Mutating a minibinder against a DUF5679 domain-containing protein

The target is a DUF5679 domain-containing protein from Anaerolineae.

Target sequence: MTCFKCKRRFELDPIFVGFELHKLKKKNPSHYQAVCPACRAITKMSVKEMQAELDESAAEIEKMVADYEEEKAKAKAEKKAARKAKTEAKEEETVAEE

Starting binder: MSREEVIAFLRLFVYRAVRRGSRSLFLQLIYYLRRYERYASRGGRRIIRRAVRALEEVARRTPDGEYTEEIAEAIISYIESA

Computed backbone of the complex, before any changes:
Amino acid sequence: MTCFKCKRRFELDPIFVGFELHKLKKKNPSHYQAVCPACRAITKMSVKEMQAELDESAAEIEKMVADYEEEKAKAKAEKKAARKAKTEAKEEETVAEE
Amino acid sequence: MSREEVIAFLRLFVYRAVRRGSRSLFLQLIYYLRRYERYASRGGRRIIRRAVRALEEVARRTPDGEYTEEIAEAIISYIESA
Repeated sequence: MTCFKCKRRFELDPIFVGFELHKLKKKNPSHYQAVCPACRAITKMSVKEMQAELDESAAEIEKMVADYEEEKAKAKAEKKAARKAKTEAKEEETVAEE
Repeated sequence: MSREEVIAFLRLFVYRAVRRGSRSLFLQLIYYLRRYERYASRGGRRIIRRAVRALEEVARRTPDGEYTEEIAEAIISYIESA
């Protein structure tokens, strides 16, 4: 795509765009705000105009969303496990935690 | 975005940017992280700041085609060590 301000071409990743639109699915936005990596200007892209690329990548977008939820759960589990291990290392605190 | 949400996002999208080998995607990732910072928790903001620092350093010195999964691993290890 082309930045409206500096006229430079830059790549948009349809997987990232689809992931971002998934986060906003409740709002169902008509436009995606693409940030130019050179000048930071925002170019609004019609979601309808991007739909062919989004449809082509739909399976990969769905997988990315699923992987994100899995990684979130993994990070939460790691935090919980670390807190529990620290608690178990402290002899006197187990009564308060359990 | 909580700490866990930021880490999950970065674990996926840093590797994706590396596999694409695109400095442009790294720069775009940095700008989106700066926007996420505005509604991140304190823990999320701490991770975002570390990530932006690491991503900017990599983008500054790494030309297209020299991105490796080892770079992604180093970035993730750095931000998780906070």

All structures and binding effects here are model predictions, and none was measured in an experiment.

Here's what R16G did to the starting binder: it sharply lowered predicted affinity. On the binder's first helix, Arg16 had formed salt bridges with the target's Asp13 and Glu60 and rested against Ile15. With glycine, the model could no longer place the binder reliably. Losing the charge pairing and loosening the helix could both have contributed.

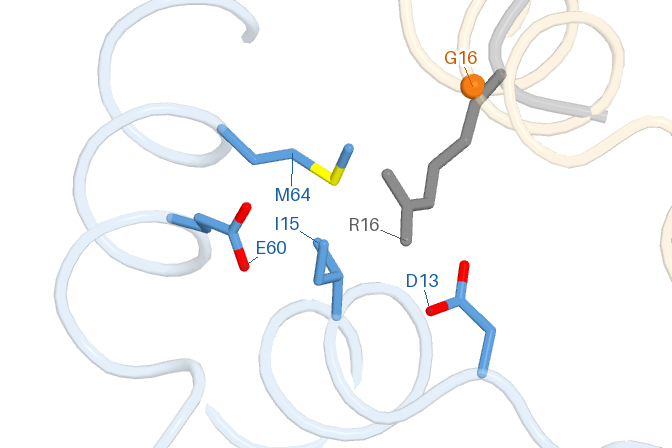
R16G near the target's Asp13, Ile15, Glu60 and Met64, with the old side chain in gray, the new one in orange and target residues in blue. The close-ups each come from a single predicted structure, whose polar contacts are dashed; the text counts only contacts that most of the models share.

With E5L and L12Q in place, predicted binding was far weaker than for the baseline, still the starting design. The binder's Glu5 had lain against target Lys72, and its Leu12 among Met64, Asp67, Tyr68 and Glu71. No dependable complex emerged. A polar amide may suit that partly greasy patch poorly, though neither mutation was tested alone.

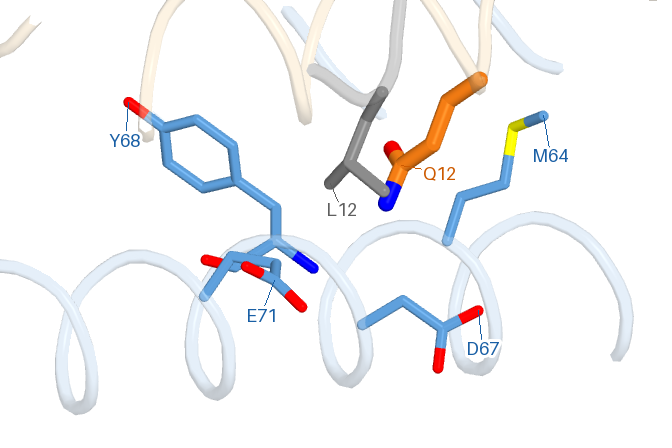
L12Q beside the target's Met64, Asp67, Tyr68 and Glu71.

R11K, R16K and R35K together were a predicted regression from the baseline. At binder position 11, lysine lost arginine's salt bridges to target Glu71 and Glu78. Lys16 kept the bridge to Asp13 but not to Glu60, while Lys35, on the second helix, traded a hydrogen bond to Gln33 for a bridge to Glu20. Charge was conserved, so arginine's reach and broader bonding group may have mattered somewhere among these sites.

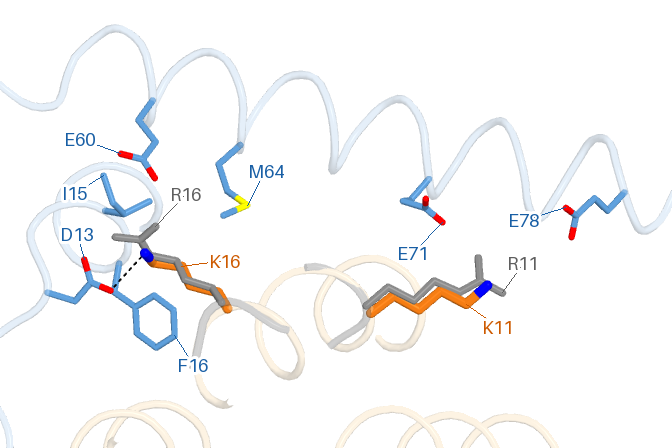
R16K and R11K with target residues including Asp13, Glu60, Glu71 and Glu78.

A8H was predicted to impair binding severely. The binder's Ala8 had nestled against Tyr68, Glu71 and Lys72 on a target helix, and histidine left the binding mode uncertain. A rigid, polar ring plausibly fits badly where the helices come so close.

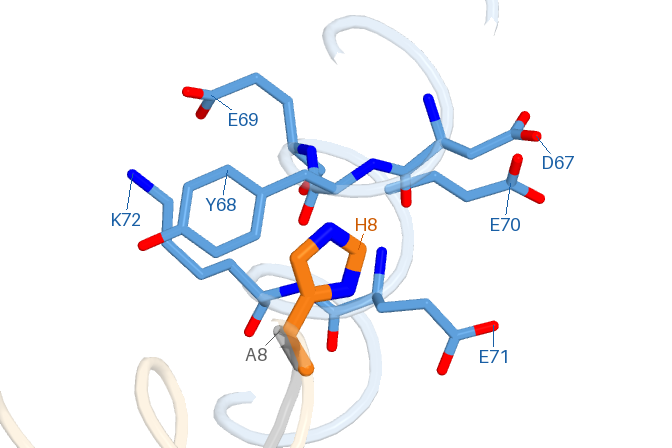
A8H, overlaid on the earlier design's pose, near the target's Tyr68, Glu71 and Lys72.

For E5K, R11L and L27M, the model expected binding to fall steeply. It found no convincing arrangement for the two proteins. Binder Lys5 would put a positive charge by target Lys72, and Leu11 could not keep the salt bridges to Glu71 and Glu78. Met27 replaced a leucine that had touched Pro37. The charge changes are reasonable suspects, but the blame cannot be divided.

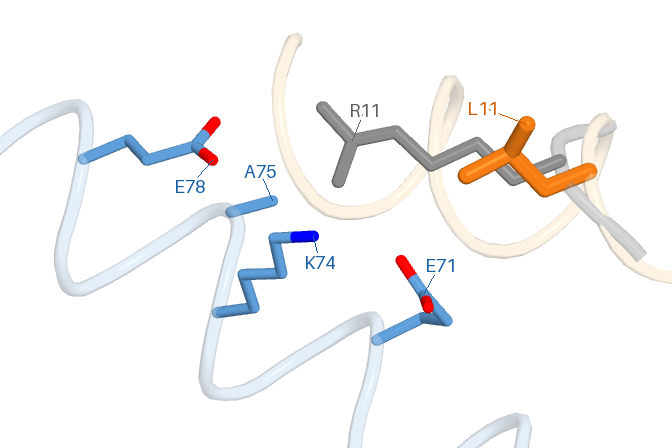
R11L, overlaid on the earlier design's pose, near the target's Glu71, Lys74, Ala75 and Glu78.

Here's what F13L and L25R did: they greatly reduced predicted affinity. The binder's Phe13 had sat against the target's hydrophobic Phe16, Phe19 and Met64, and its Leu25 against Glu11. The variant could not be placed with confidence. Leucine may have underfilled the hydrophobic patch, although the new arginine could also have been responsible.

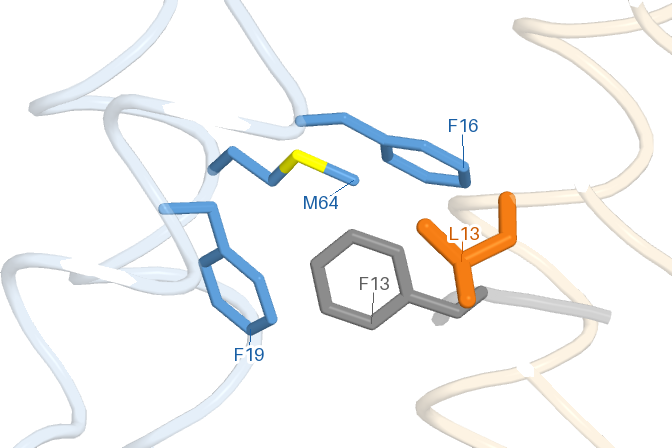
F13L beside the target's Phe16, Phe19 and Met64.

With A8I and Y32F in place, predicted binding was about the same as for the baseline, which was retained. Binder Ile8 kept alanine's neighbors, so some extra bulk could fit there. Binder Phe32 still touched target Phe16 but lost the hydrogen bonds to target Tyr32 and the Gln33 backbone. The binder also shifted, gaining a hydrogen bond from its Ser24 to the target's Glu11 backbone while its Glu4 lost the salt bridge to Lys79. Gains and losses may have cancelled.

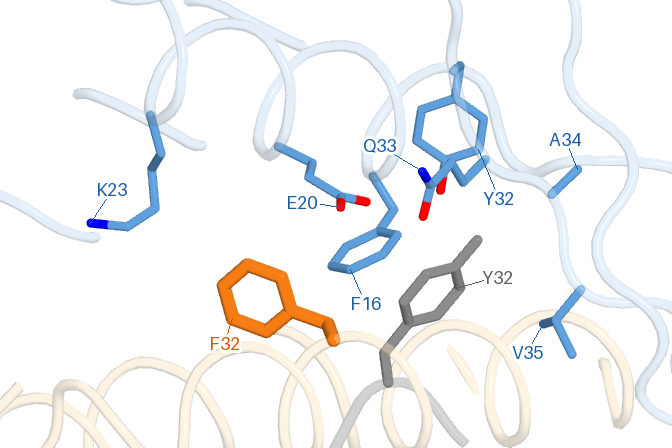
Y32F with target residues including Phe16, Glu20, Tyr32 and Gln33.

A8W with R11M marked a step down from the baseline in predicted binding. The modelled placement was unreliable. Tryptophan may have crowded the space by target Tyr68 that had accepted alanine and isoleucine, and methionine at binder position 11 offered no charge to Glu71 or Glu78.

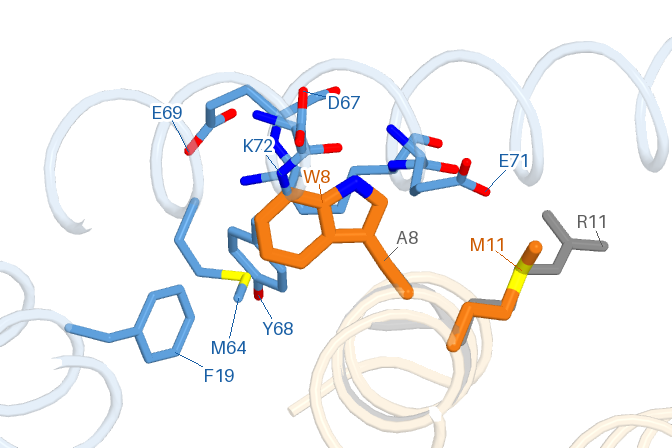
A8W and R11M, overlaid on the earlier design's pose, with target residues including Tyr68, Glu71 and Lys72.

F13W was predicted to improve binding, and this variant became the baseline. The binder's Trp13 kept phenylalanine's contacts with target Phe16, Phe19 and Met64 and also reached Ile15. Nearby, binder Leu25 came to rest on Phe16 and Ser24 hydrogen-bonded to the Glu11 backbone, though Arg20 lost its salt bridge to that residue. The larger ring seems to have covered the hydrophobic patch more fully.

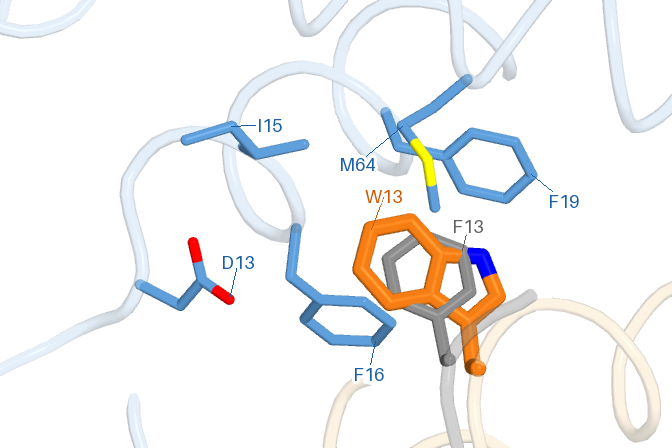
F13W among the target's Asp13, Ile15, Phe16, Phe19 and Met64.

For A8E and Q28L, the model expected binding to drop far below the new baseline. It gave no trustworthy complex. Binder Gln28 had touched target Phe16 and Val35 while hydrogen-bonding to Tyr32 and the Val35 backbone, bonds that a leucine side chain cannot make. Glu8 would also put an acid beside target Glu71. Either could explain the loss.

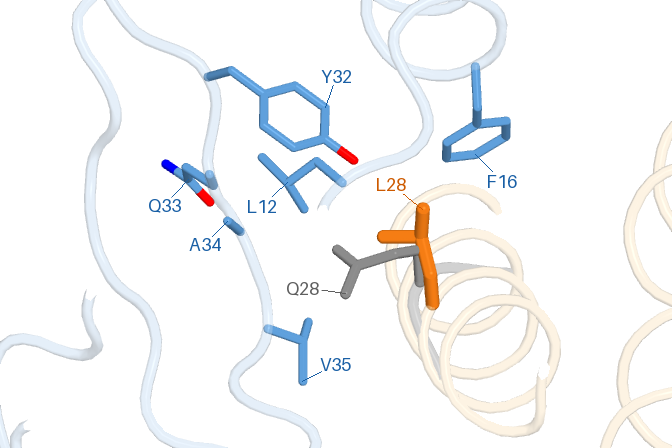
Q28L, overlaid on the earlier design's pose, with target residues including Phe16, Tyr32 and Val35.

Here's what E5D, A59V and I79V did: they raised predicted affinity, and all three were carried forward. The binder's shorter Asp5 stayed against target Lys72 and added a backbone hydrogen bond with Tyr68. Val59, on the third helix, only grazed target Arg40, and Val79, on the fourth, made no lasting contact. Asp5 offers the most visible explanation, but the valines might have helped through the binder's own packing.

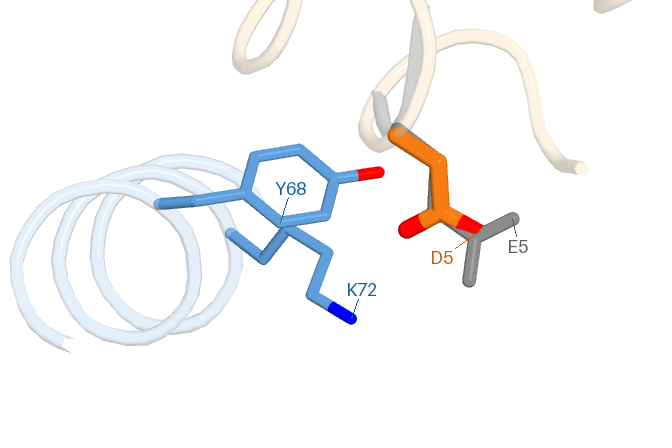
E5D beside the target's Tyr68 and Lys72.

With R20L and L27E in place, predicted binding was stronger than for the baseline, and both were kept. Binder Arg20 had by then only brushed target Asp13, whereas leucine settled against it. Binder Glu27 gave up leucine's contact with Val35, stayed on Pro37 and formed a salt bridge with Arg40. An acid suits that basic neighbor, though the credit belongs to the pair.

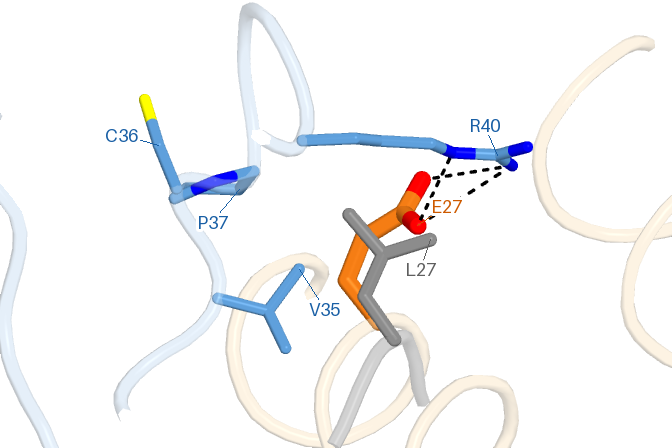
L27E near the target's Val35, Cys36, Pro37 and Arg40.

M1W, R16V and L29Y amounted to a large predicted regression. Trp1, at the binder's tip, found no steady partner, and Tyr29 touched target Phe16 as leucine had. Val16 lost the salt bridge to Asp13 and the contact with Ile15. Given the glycine result, removing Arg16 is the likeliest cause.

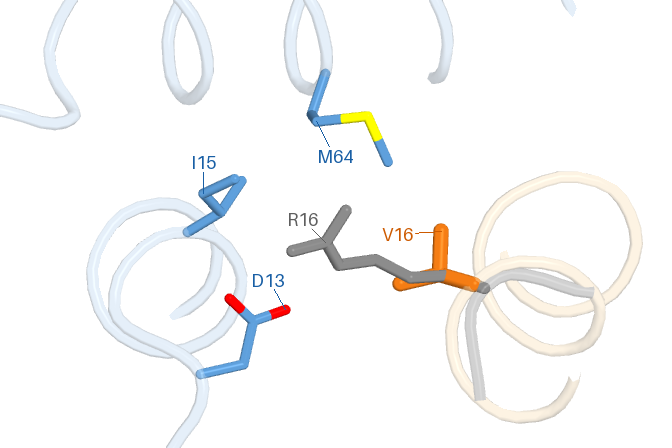
R16V near the target's Asp13, Ile15 and Met64.

L20P with L25K was predicted to weaken binding a great deal. Binder Pro20 lost the contact with target Asp13, and Lys25 left Phe16 and merely skimmed Asp13. Binder Arg23 and Ser24 also lost their hydrogen bonds to the target's backbone. Proline may have distorted the end of the first helix, and lysine may have been a poor substitute for leucine against an aromatic ring.

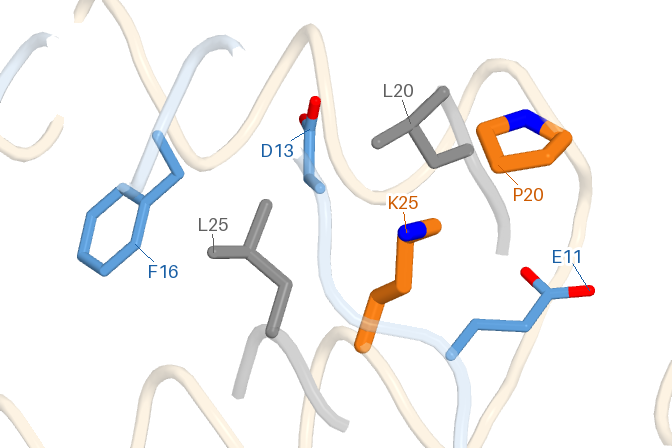
L25K and L20P near the target's Glu11, Asp13 and Phe16.

For E4L and L25I, the model expected binding to fall sharply. Binder Leu4 still touched target Ala75 and Lys79, but without the salt bridge to the latter. Ile25 lost Phe16, and the neighboring hydrogen bonds from Arg23 and Ser24 disappeared again. Side-chain shape may matter at position 25 as well as hydrophobicity, although the lost charge pair confounds that reading.

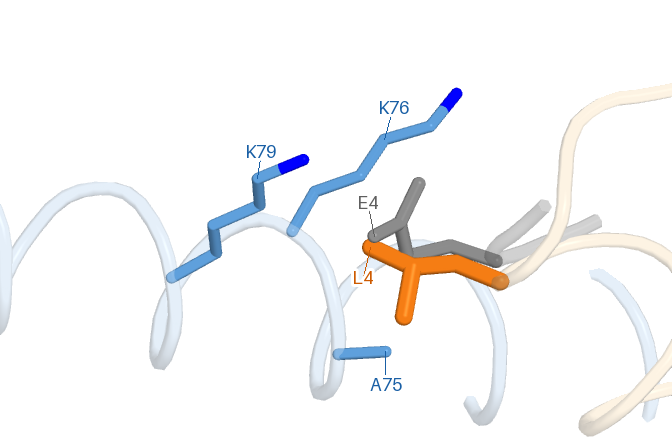
E4L beside the target's Ala75, Lys76 and Lys79.

Here's what S24H did: it lowered predicted affinity. Binder Ser24 had hydrogen-bonded to the target's Glu11 backbone and touched Pro37. Histidine reached Phe10, Leu12 and Pro37 and bonded to the Val35 backbone instead, while binder Arg23 lost its bond to the Pro37 backbone. The ring touched more of the target but apparently disturbed a better arrangement.

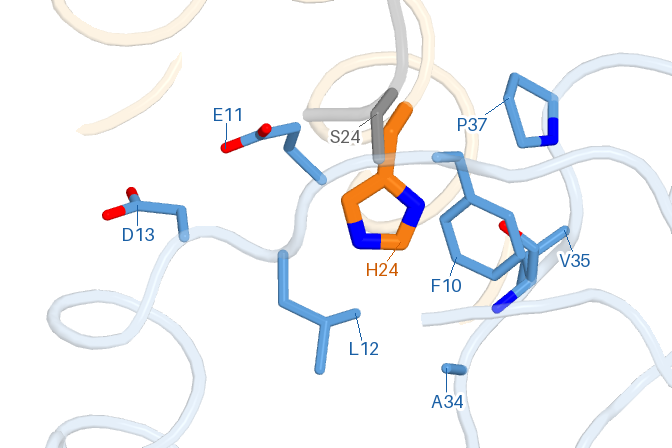
S24H with target residues including Phe10, Glu11, Leu12, Val35 and Pro37.

With Y31F in place, predicted binding roughly matched the baseline, so tyrosine stayed. The binder's ring still lay against target Gln33, Val35 and Ile42, and only the hydrogen bond to Gln33 went. The hydroxyl therefore seemed to contribute little.

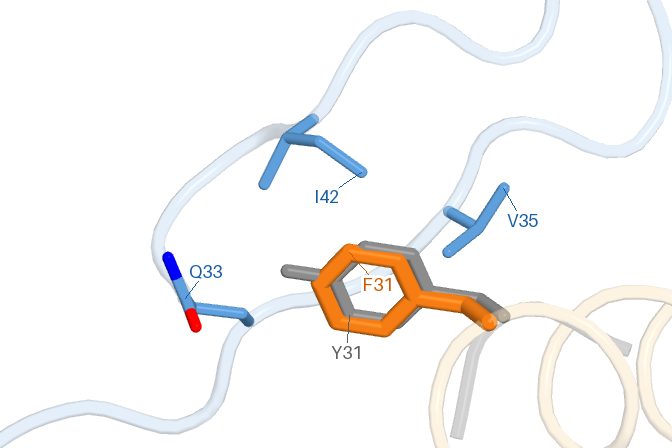
Y31F beside the target's Gln33, Val35 and Ile42.

M1E, R16K and S24D came out far behind the baseline in predicted binding. Binder Glu1 gained a salt bridge with target Lys23, but Lys16 lost the one with Asp13. Asp24 kept the bond to the Glu11 backbone, yet lost Pro37 and brought negative charge toward an acidic loop. The changes at 16 and 24 may have outweighed the new bridge.

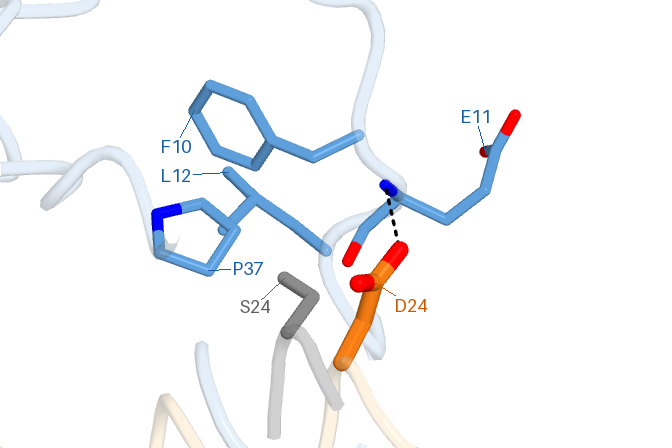
S24D near the target's Phe10, Glu11, Leu12 and Pro37.

The best design overall carried E5D, F13W, R20L, L27E, A59V and I79V. It was predicted to bind far better than the start, with a confidently modelled interface.

Final binder: MSREDVIAFLRLWVYRAVRLGSRSLFEQLIYYLRRYERYASRGGRRIIRRAVRALEEVVRRTPDGEYTEEIAEAIISYVESA

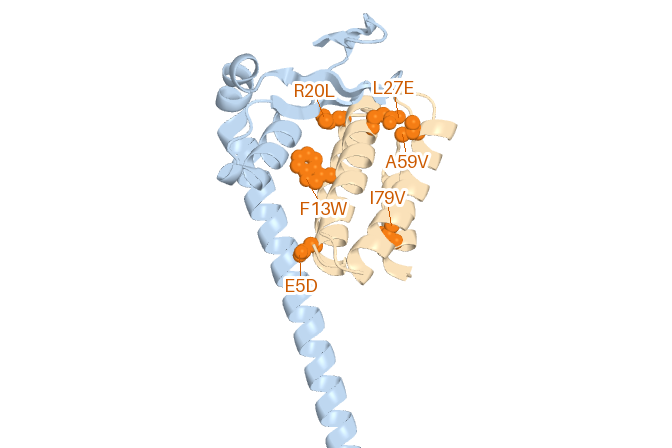
The final complex, with the target in pale blue, the binder in pale orange and side chains that differ from the start as orange spheres.

For this target, the predictions favor a hydrophobic center built around its Ile15, Phe16, Phe19 and Met64. Tryptophan at binder position 13 was the one predicted gain isolated to a single mutation, with binder Phe9, Leu25 and Leu29 also meeting Phe16. Along the target helix bearing Tyr68, the predictions favor a modest nonpolar residue at binder position 8 and leucine at 12.

Around that center, they favor complementary charges and compact hydrogen-bonding groups: binder Arg16 facing target Asp13, Glu27 facing Arg40, Glu4 facing Lys79, Asp5 by Lys72, and Ser24 and Gln28 bonding to the target's backbone. Leucine suited binder position 20, and the aromatic rings at 31 and 32 appeared able to do without their hydroxyls.

The predictions argue against replacing binder Arg16, even with lysine, and against rings or an acid at 8, histidine or aspartate at 24, and proline at 20. Variants that replaced Arg11 or Leu25 also fared badly. Much of this rests on combined mutations, so the firmest warnings are those from R16G, A8H and S24H, each tested alone.